Side-chain changes in a minibinder against a Gordonia tRNA-specific adenosine deaminase

The binder covered a largely helical surface of the Gordonia tRNA-specific adenosine deaminase, where charged side chains lie beside small nonpolar ones. All structures and effects reported here were computed, by comparing predicted interfaces, and none was measured.

Target sequence: MSPDDHDDVHLRRAIELAAAARARGDHPFGSLLVAPDGGVVAEGMNTVDTAGDPTGHAETNVVRAVGHLDPAARAGLTLYTSTEPCAMCAGAIYWAGIGTVVYALGEDELREMTGDDPANPTLAMPCRRIFEAGSRPIVVRGPFALDAARGVHAGFWQHS

Starting binder, 63 residues: QRPSSDEVLDAKIYIAQMVDKLKKEGSLSKEEKKKIKELRELLKQNERAYNAVKDAIEMLLNQ

This is the structural model for those sequences.
């Protein structure tokens, strides 16, 4: 399924951030938060290796950046992310009170690339299952078939 | 002529892959360097896009 024009613009920006993270020496993941008027309020990248933070995922980093906003303002935000949030990031998004999540590459499709290599640990839990357990609704859109969302990972998960 | 947003994104992804390859393997092939030169010329038509990756491109081509 292809995203609409609005989602497409921001998902491609998330993928650009993922490419920048990879070029810097981090994992290829990028995220941003967009207000209802279309304004970008925060951008984030994976920082696992450069910050030495095993929880330094792009989604977690970007929701931490907006903790100063009122709860109503955070509820109006859309989080765009290059890859489906893992269970940790889904929890962070939920507790930050973010109202909408849009992602390009599904976690199941990422697992096909990471394989069974123990150097690539995985946590197979669809983010929708996490959000459904919550007491507040979160709108989720994705996965979307964007070639670049897969492309930014090409060759990254091969440890040789 | 200005590259499309898709062309810019694809170029940035390829450059990121080549930075990673250079760190892991120590060198790039002649074909990889040729493609980086082509992408440099494509990106130069968009000053903001080129400036974002200029240092990475120079590092990749100075091997």
């Amino acid at each position: 399924m292809s995203p609409d024009d609005h989602d497409d613009v921001h998902l491609r920006r998330a993928i650009e951030l993922a490419a920048a993270a990879r070029a810097r020496g981090d994992h290829p993941f990028g995220s941003l938060l967009v207000a209802p008027d279309g304004g970008v309020v925060a951008e984030g990248m994976n920082t696992v290796d450069t910050a030495g933070d095993p929880t330094g995922h792009a989604e977690t980093n970007v929701v931490r950046a907006v903790g100063h906003l009122d709860p109503a303002a955070r509820a109006g935000l859309t989080l765009y992310t290059s890859t489906e949030p893992c269970a940790m990031c889904a929890g962070a998004i939920y507790w930050a009170g973010i109202g909408t999540v849009v992602y390009a590459l599904g976690e199941d499709e990422l697992r096909e690339m990471t394989g069974d290599d123990p150097a690539n640990p995985t946590l197979a839990m669809p983010c929708r299952r996490i959000f459904e357990a919550g007491s507040r609704p979160i709108v989720v859109r994705g996965p979307f078939a964007l070639d670049a969302a897969r492309g930014v990972h090409a060759g990254f998960w091969q440890h040789s | 002529q200005r590259p499309s947003s898709d062309e810019v994104l694809d170029a940035k992804i390829y450059i990121a892959q080549m930075v990673d390859k250079l760190k892991k393997e120590g060198s790039l092939s002649k074909e990889e360097k040729k493609k980086i030169k082509e992408l440099r010329e494509l990106l130069k038509q968009n000053e903001r896009a080129y400036n974002a990756v200029k240092d990475a491109i120079e590092m990749l081509l100075n091997q």

Initially, the binder's first helix lay against the target's R12 to A23 stretch and the region from A148 to V152. Every change below was made in the binder, and all contact partners named belong to the target. Each mutant was built from, and compared with, the best design to that point, called the working design.

The first mutant combined K12Q and E25D in helix 1. K12 had formed a salt bridge with target E16, while E25 had no lasting contact. Per the model, the pair probably raised affinity, and both were kept. Q12 stayed against E16 without the charge pairing, and D25 remained uninvolved. In helix 3, binder R48 now met R13 and binder A56 met A23, which may explain the gain.

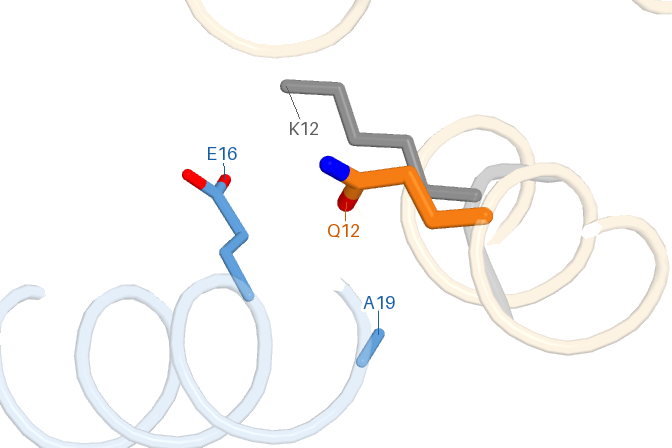
K12Q beside target E16 and A19, with the old side chain gray, the new one orange and target residues blue. The close-ups each come from a single predicted structure, whose polar contacts are dashed; some don't hold up in repeat predictions, and the text doesn't count them.

S5W and A52L enlarged residues that had only grazed target R12 and A20, respectively. Predicted binding was far better than that of the working design, and both were carried forward. W5 rested against R12, and L52 reached from helix 3 to R13, E16 and A20. Either could have helped by burying more surface.

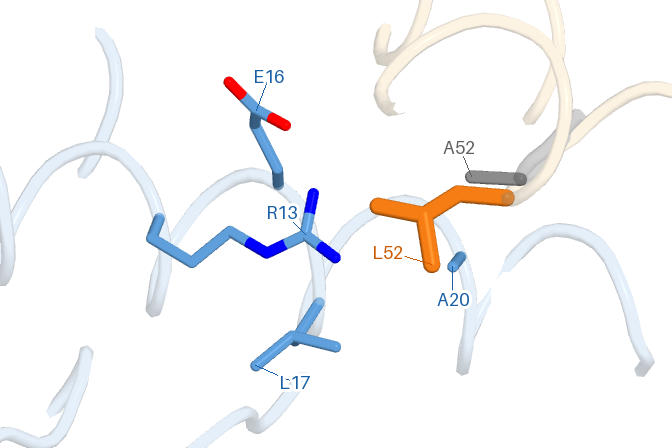
A52L with target R13, E16, L17 and A20.

L9F and L52T altered two leucines, L9 having touched target I15, E16 and A148, and L52 R13, E16 and A20. This mutant was expected to bind much less well. F9 exchanged E16 for V152, T52 retained only A20, and binder R48 lost a salt bridge with E43. Threonine was perhaps too short, although the phenyl ring may also have disturbed the fit.

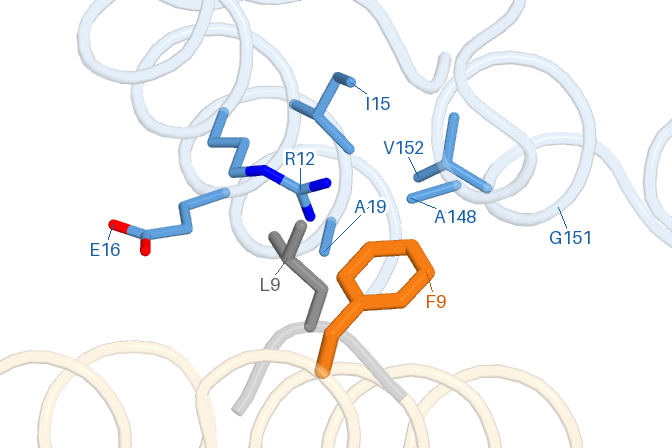
L9F among target I15, E16, A148 and V152.

Q12A and D20N replaced the glutamine against target E16 and the aspartate paired with R22. In the model, they lowered affinity sharply. No reliable binding arrangement emerged, so new contacts could not be assigned. Losing the glutamine's reach, the aspartate's charge or both was a plausible cause.

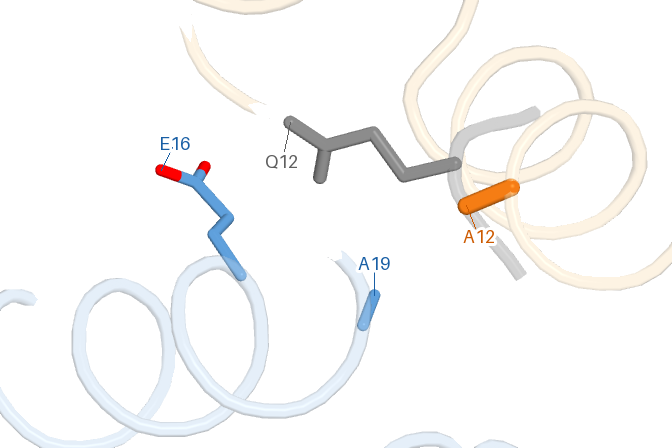
Q12A near target E16 and A19.

Q17K and R48M came next. Q17 was by now hydrogen bonded to the backbone of target A154, and R48 bridged to E43 while lying against the like-charged R13. Computed binding was weaker than the working design's. K17 touched A154 without the hydrogen bond, and M48 only brushed R13. The lost polar bonds apparently outweighed any relief of repulsion.

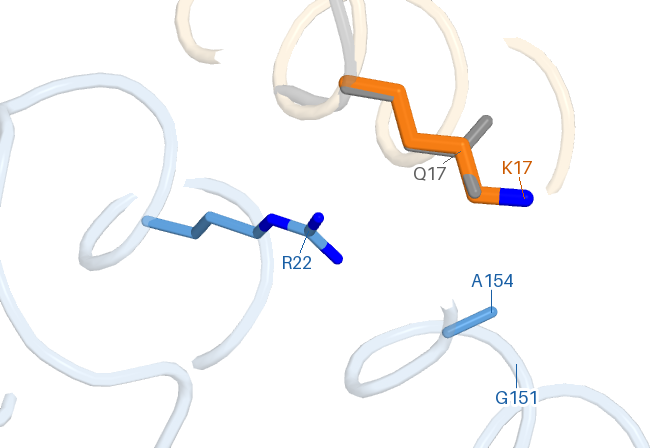
Q17K with target R22, G151 and A154.

D6Y and A16P changed the aspartate paired with target R12 and the alanine nestled against R22 and A23. The mutant was predicted to bind far worse and could not be placed with confidence. Tyrosine lacks the negative charge, and proline, unable to donate a backbone hydrogen bond, may have distorted helix 1.

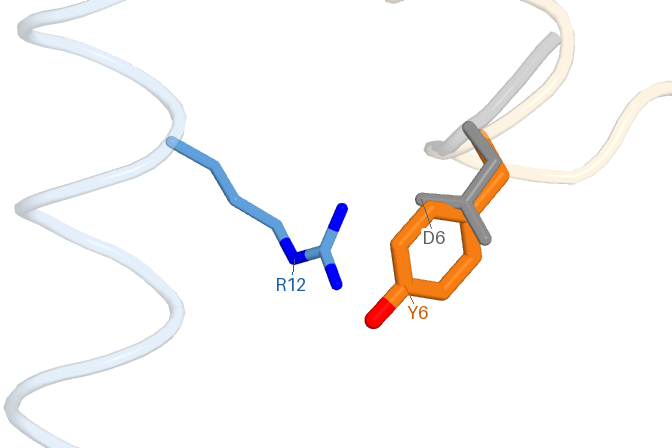
D6Y beside target R12, superimposed on the earlier design's pose.

Q12V and L52K replaced two residues that both touched target E16, with L52 also covering R13 and A20. According to the model, affinity probably fell a long way. V12 turned to A19, while K52 met L17 and A20 and bridged to E43. Binder R48 switched from E43 to E16, and Q17 lost its backbone bond. The new salt bridges seemingly did not repay this rearrangement.

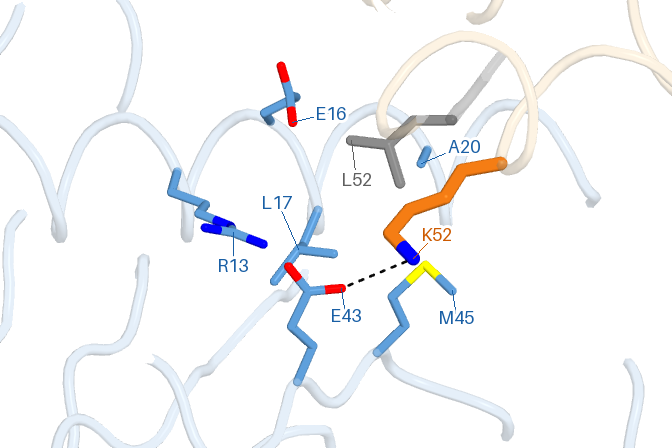
L52K with target R13, E16, L17, A20 and E43.

V8R and A16W put large side chains where V8 had skimmed target E16 and A16 had fitted against R22 and A23. Predicted binding was far below the working design's, and the complex was uncertain. Tryptophan probably could not fit where the helices approach closely, though the arginine's effect was not separated.

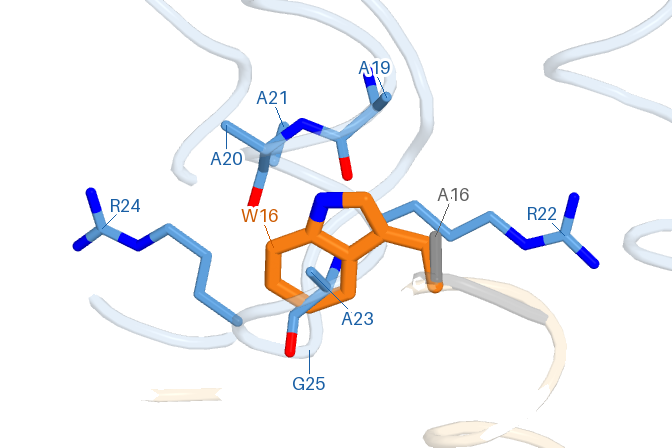
A16W near target A19, R22 and A23, overlaid on the earlier design's pose.

A16V and R48Y changed the same alanine and the arginine lying between target R13 and E43. This mutant was expected to bind much more weakly. V16 added A19, and Y48 touched R13 and hydrogen bonded to E43. However, binder Q17 lost its backbone bond, V19 left A23 and L52 left R13, suggesting that even valine might wedge the helices apart.

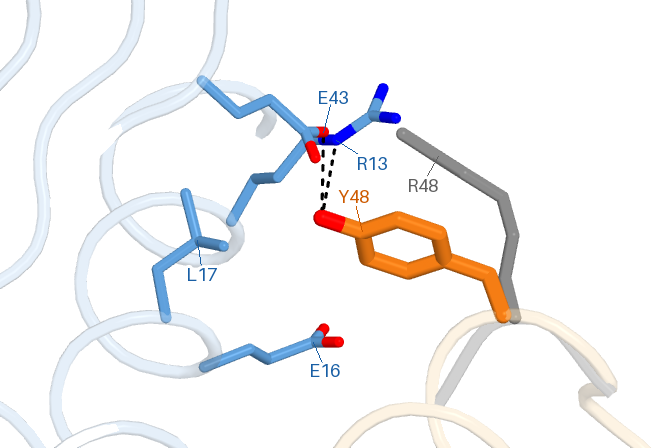
R48Y with target R13, E16, L17 and E43.

L9S and I13A shortened the leucine against target I15, E16 and A148 and the isoleucine against A148, G151 and V152. Modelled affinity dropped steeply, and no dependable complex was obtained. Together the changes probably stripped the interface of its main hydrophobic cluster.

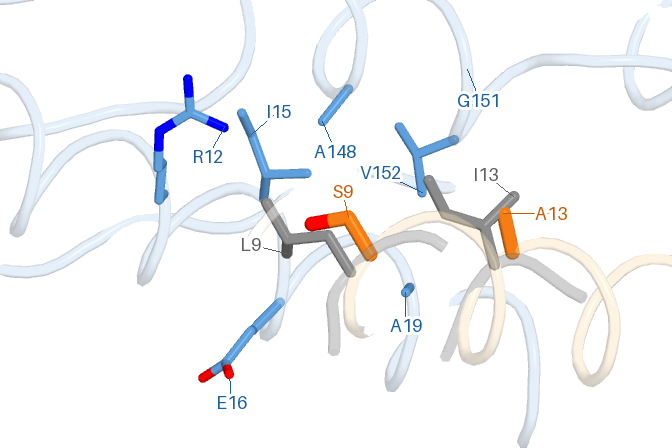
L9S and I13A facing target I15, E16, A148, G151 and V152.

D20I and A49V replaced the partner of target R22 and a helix 3 alanine marginally in contact with E16. Computed binding was far poorer than the working design's, with the binder's position unresolved. Isoleucine cannot pair with arginine, and both new residues are β-branched, a shape that helices tend to disfavor.

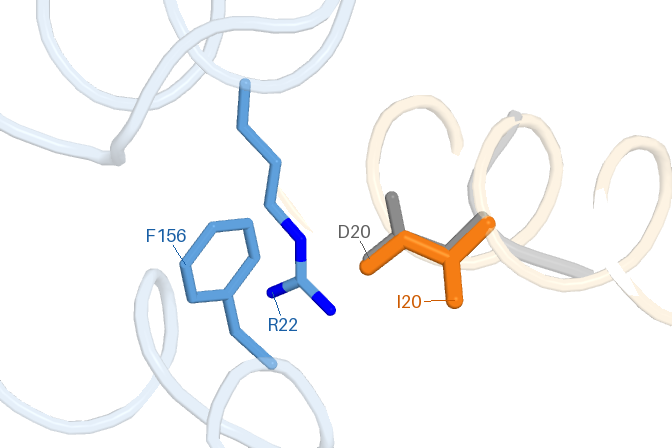
D20I near target R22 and F156, placed on the earlier design's pose.

Q12G and L52N shortened the glutamine against target E16 and the leucine across R13, E16 and A20. The mutant was predicted to bind far less tightly. G12 scarcely reached A19, N52 kept only A20, and Q17 lost its backbone bond, although binder V8 gained E16. Reduced coverage and glycine's flexibility were likely contributors.

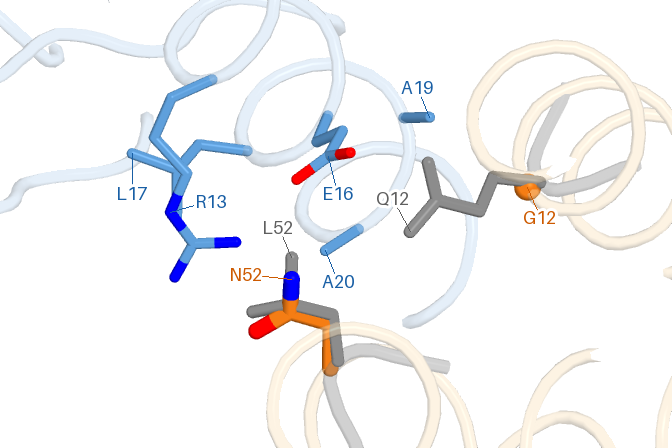
L52N and Q12G with target R13, E16, L17, A19 and A20.

Q12N and R48E altered the contact with target E16 and reversed the charge beside R13 and E43. Per the model, this probably cost a great deal of affinity. N12 only grazed E16 and A19, E48 formed no salt bridge with R13, and Q17's bond disappeared. Asparagine may have been too short, and glutamate may have been repelled by E43.

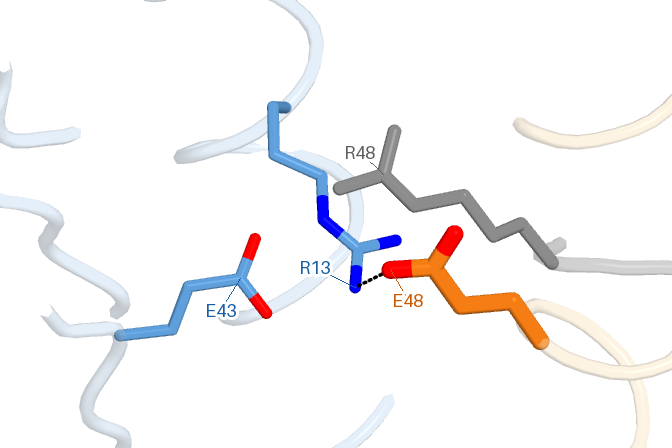
R48E with target R13 and E43.

V19M and K23L changed a valine resting on target A23 and a lysine with no persistent partner. Predicted binding was much worse than the working design's, and the model settled on no clear arrangement. Methionine may have crowded A23, but the contacts offered no firm explanation.

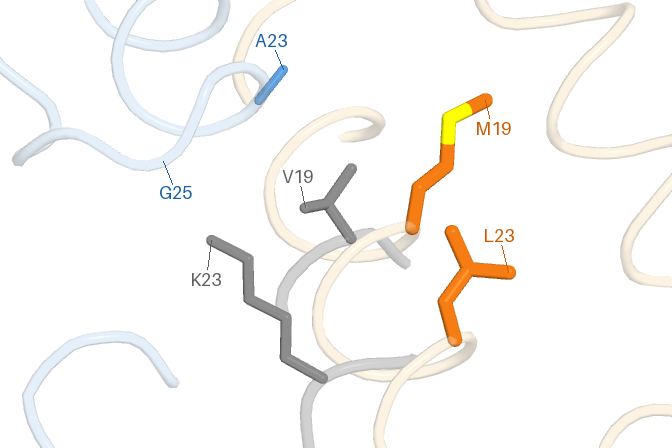
V19M and K23L near target A23 and G25, superimposed on the earlier design's pose.

D6W and V53R replaced the partner of target R12 and a helix 3 valine lying on A20. This mutant was expected to bind far worse, and its placement was unreliable. As with D6Y, the charge facing R12 was gone, and arginine probably suited the small nonpolar A20 poorly.

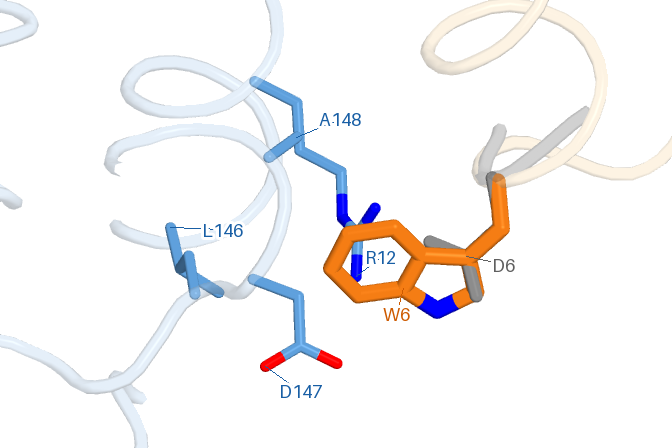
D6W with target R12, L146, D147 and A148, overlaid on the earlier design's pose.

A49E and L52M changed the alanine at the edge of target E16 and the leucine over R13, E16 and A20. In the model, affinity decreased greatly. M52 kept the leucine's partners and added L17, while E49 bridged to R13 but sat near the like-charged E16. That repulsion, methionine's flexibility or the accompanying loss of Q17's bond could have been responsible.

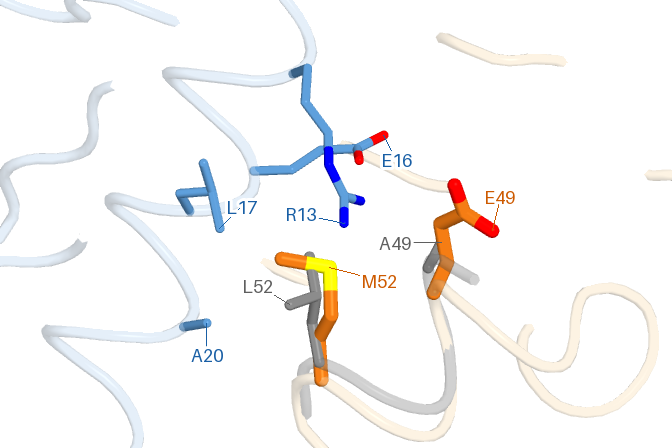
L52M and A49E with target R13, E16, L17 and A20.

D20W and R48D replaced the salt-bridge partners of target R22 and E43. Computed binding was worse than the working design's. W20 hydrogen bonded to the G155 backbone, D48 hardly reached R13, and Q17's bond was lost. The tryptophan's bond may have compensated in part, since the predicted loss was smaller than in the earlier mutants lacking D20.

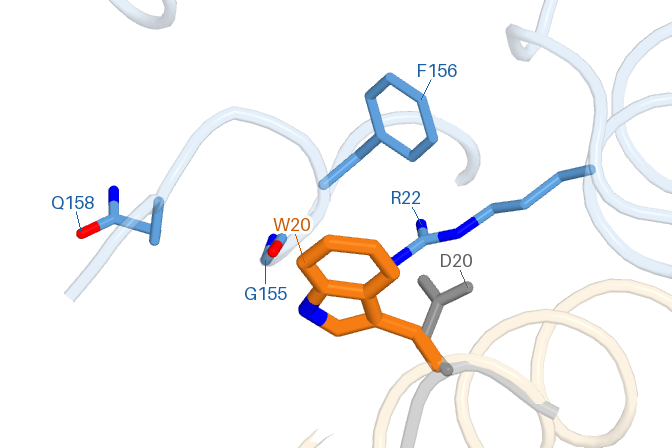
D20W with target R22, G155, F156 and Q158.

W5S and L52Y replaced the tryptophan on target R12 and the leucine across R13, E16 and A20. The mutant was predicted to bind far better and became the working design. S5 only brushed R12, but Y52 lay against E16, L17 and E43 and hydrogen bonded to R13 and E43. Binder Q12 gained a hydrogen bond to E16 and V8 a contact with it, while R48 lost its E43 bridge. With serine restored, only A52Y distinguished this design from the first mutant, so the predicted gain over that mutant belonged to tyrosine. Its ring and hydroxyl probably suited this partly nonpolar, partly charged patch.

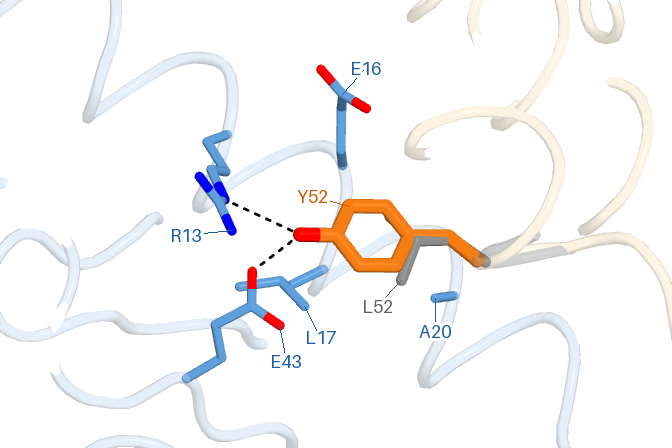
L52Y with target R13, E16, L17, A20 and E43.

L9K and D20N changed the leucine among target R12, I15, E16 and A148 and the aspartate paired with R22. According to the model, affinity probably fell sharply, and no trustworthy complex emerged. Lysine would bring charge into a hydrophobic contact near R12, while asparagine would forfeit the salt bridge.

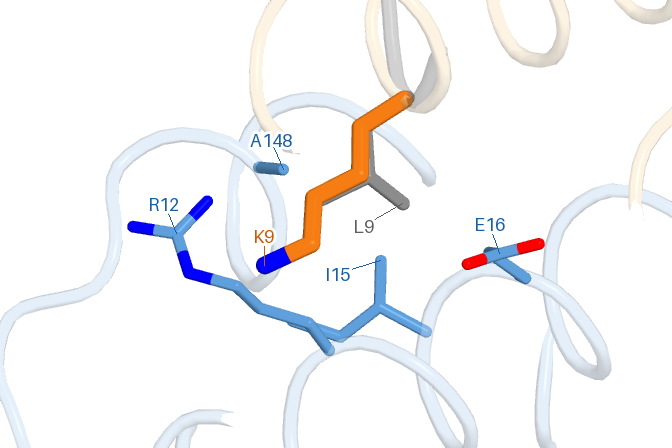
L9K with target R12, I15, E16 and A148, placed on the earlier design's pose.

The best design overall thus carried K12Q, E25D and A52Y relative to the start. Its modelled interface was confident, and its predicted binding was far better than the starting binder's.

Final binder: QRPSSDEVLDAQIYIAQMVDKLKKDGSLSKEEKKKIKELRELLKQNERAYNYVKDAIEMLLNQ

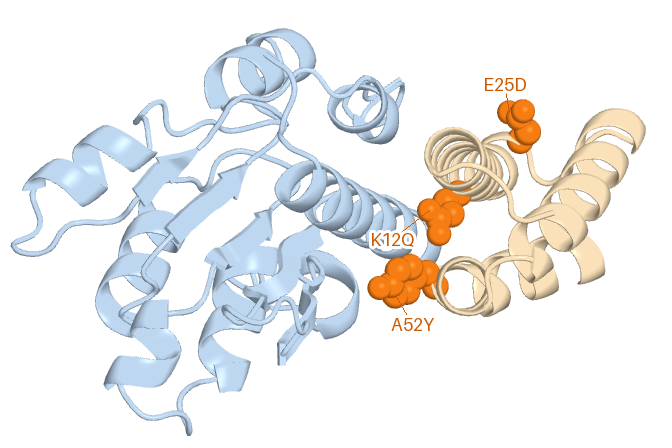
The final complex, with the target pale blue, the binder pale orange and side chains that differ from the start as orange spheres.

Because changes came in pairs, most preferences remained inferences. On helix 1, the predictions favored aliphatic L9 and I13 against the target's I15, A148 and V152, flanked by acidic D6 and D20 for target R12 and R22. They also favored glutamine at binder position 12 for E16 and at 17 for the A154 backbone, with compact A16 and V19 against A23. On helix 3, the best supported preference was tyrosine at 52, spanning target R13, E16, L17 and E43, with R48 retained and small nonpolar V53 and A56 on A20 and A23. Tryptophan at 5 was dispensable. The predictions argued against bulk or proline at 16, short side chains at 12 or 52, polar residues at 9, acids at 48 or 49, and removal of either flanking aspartate.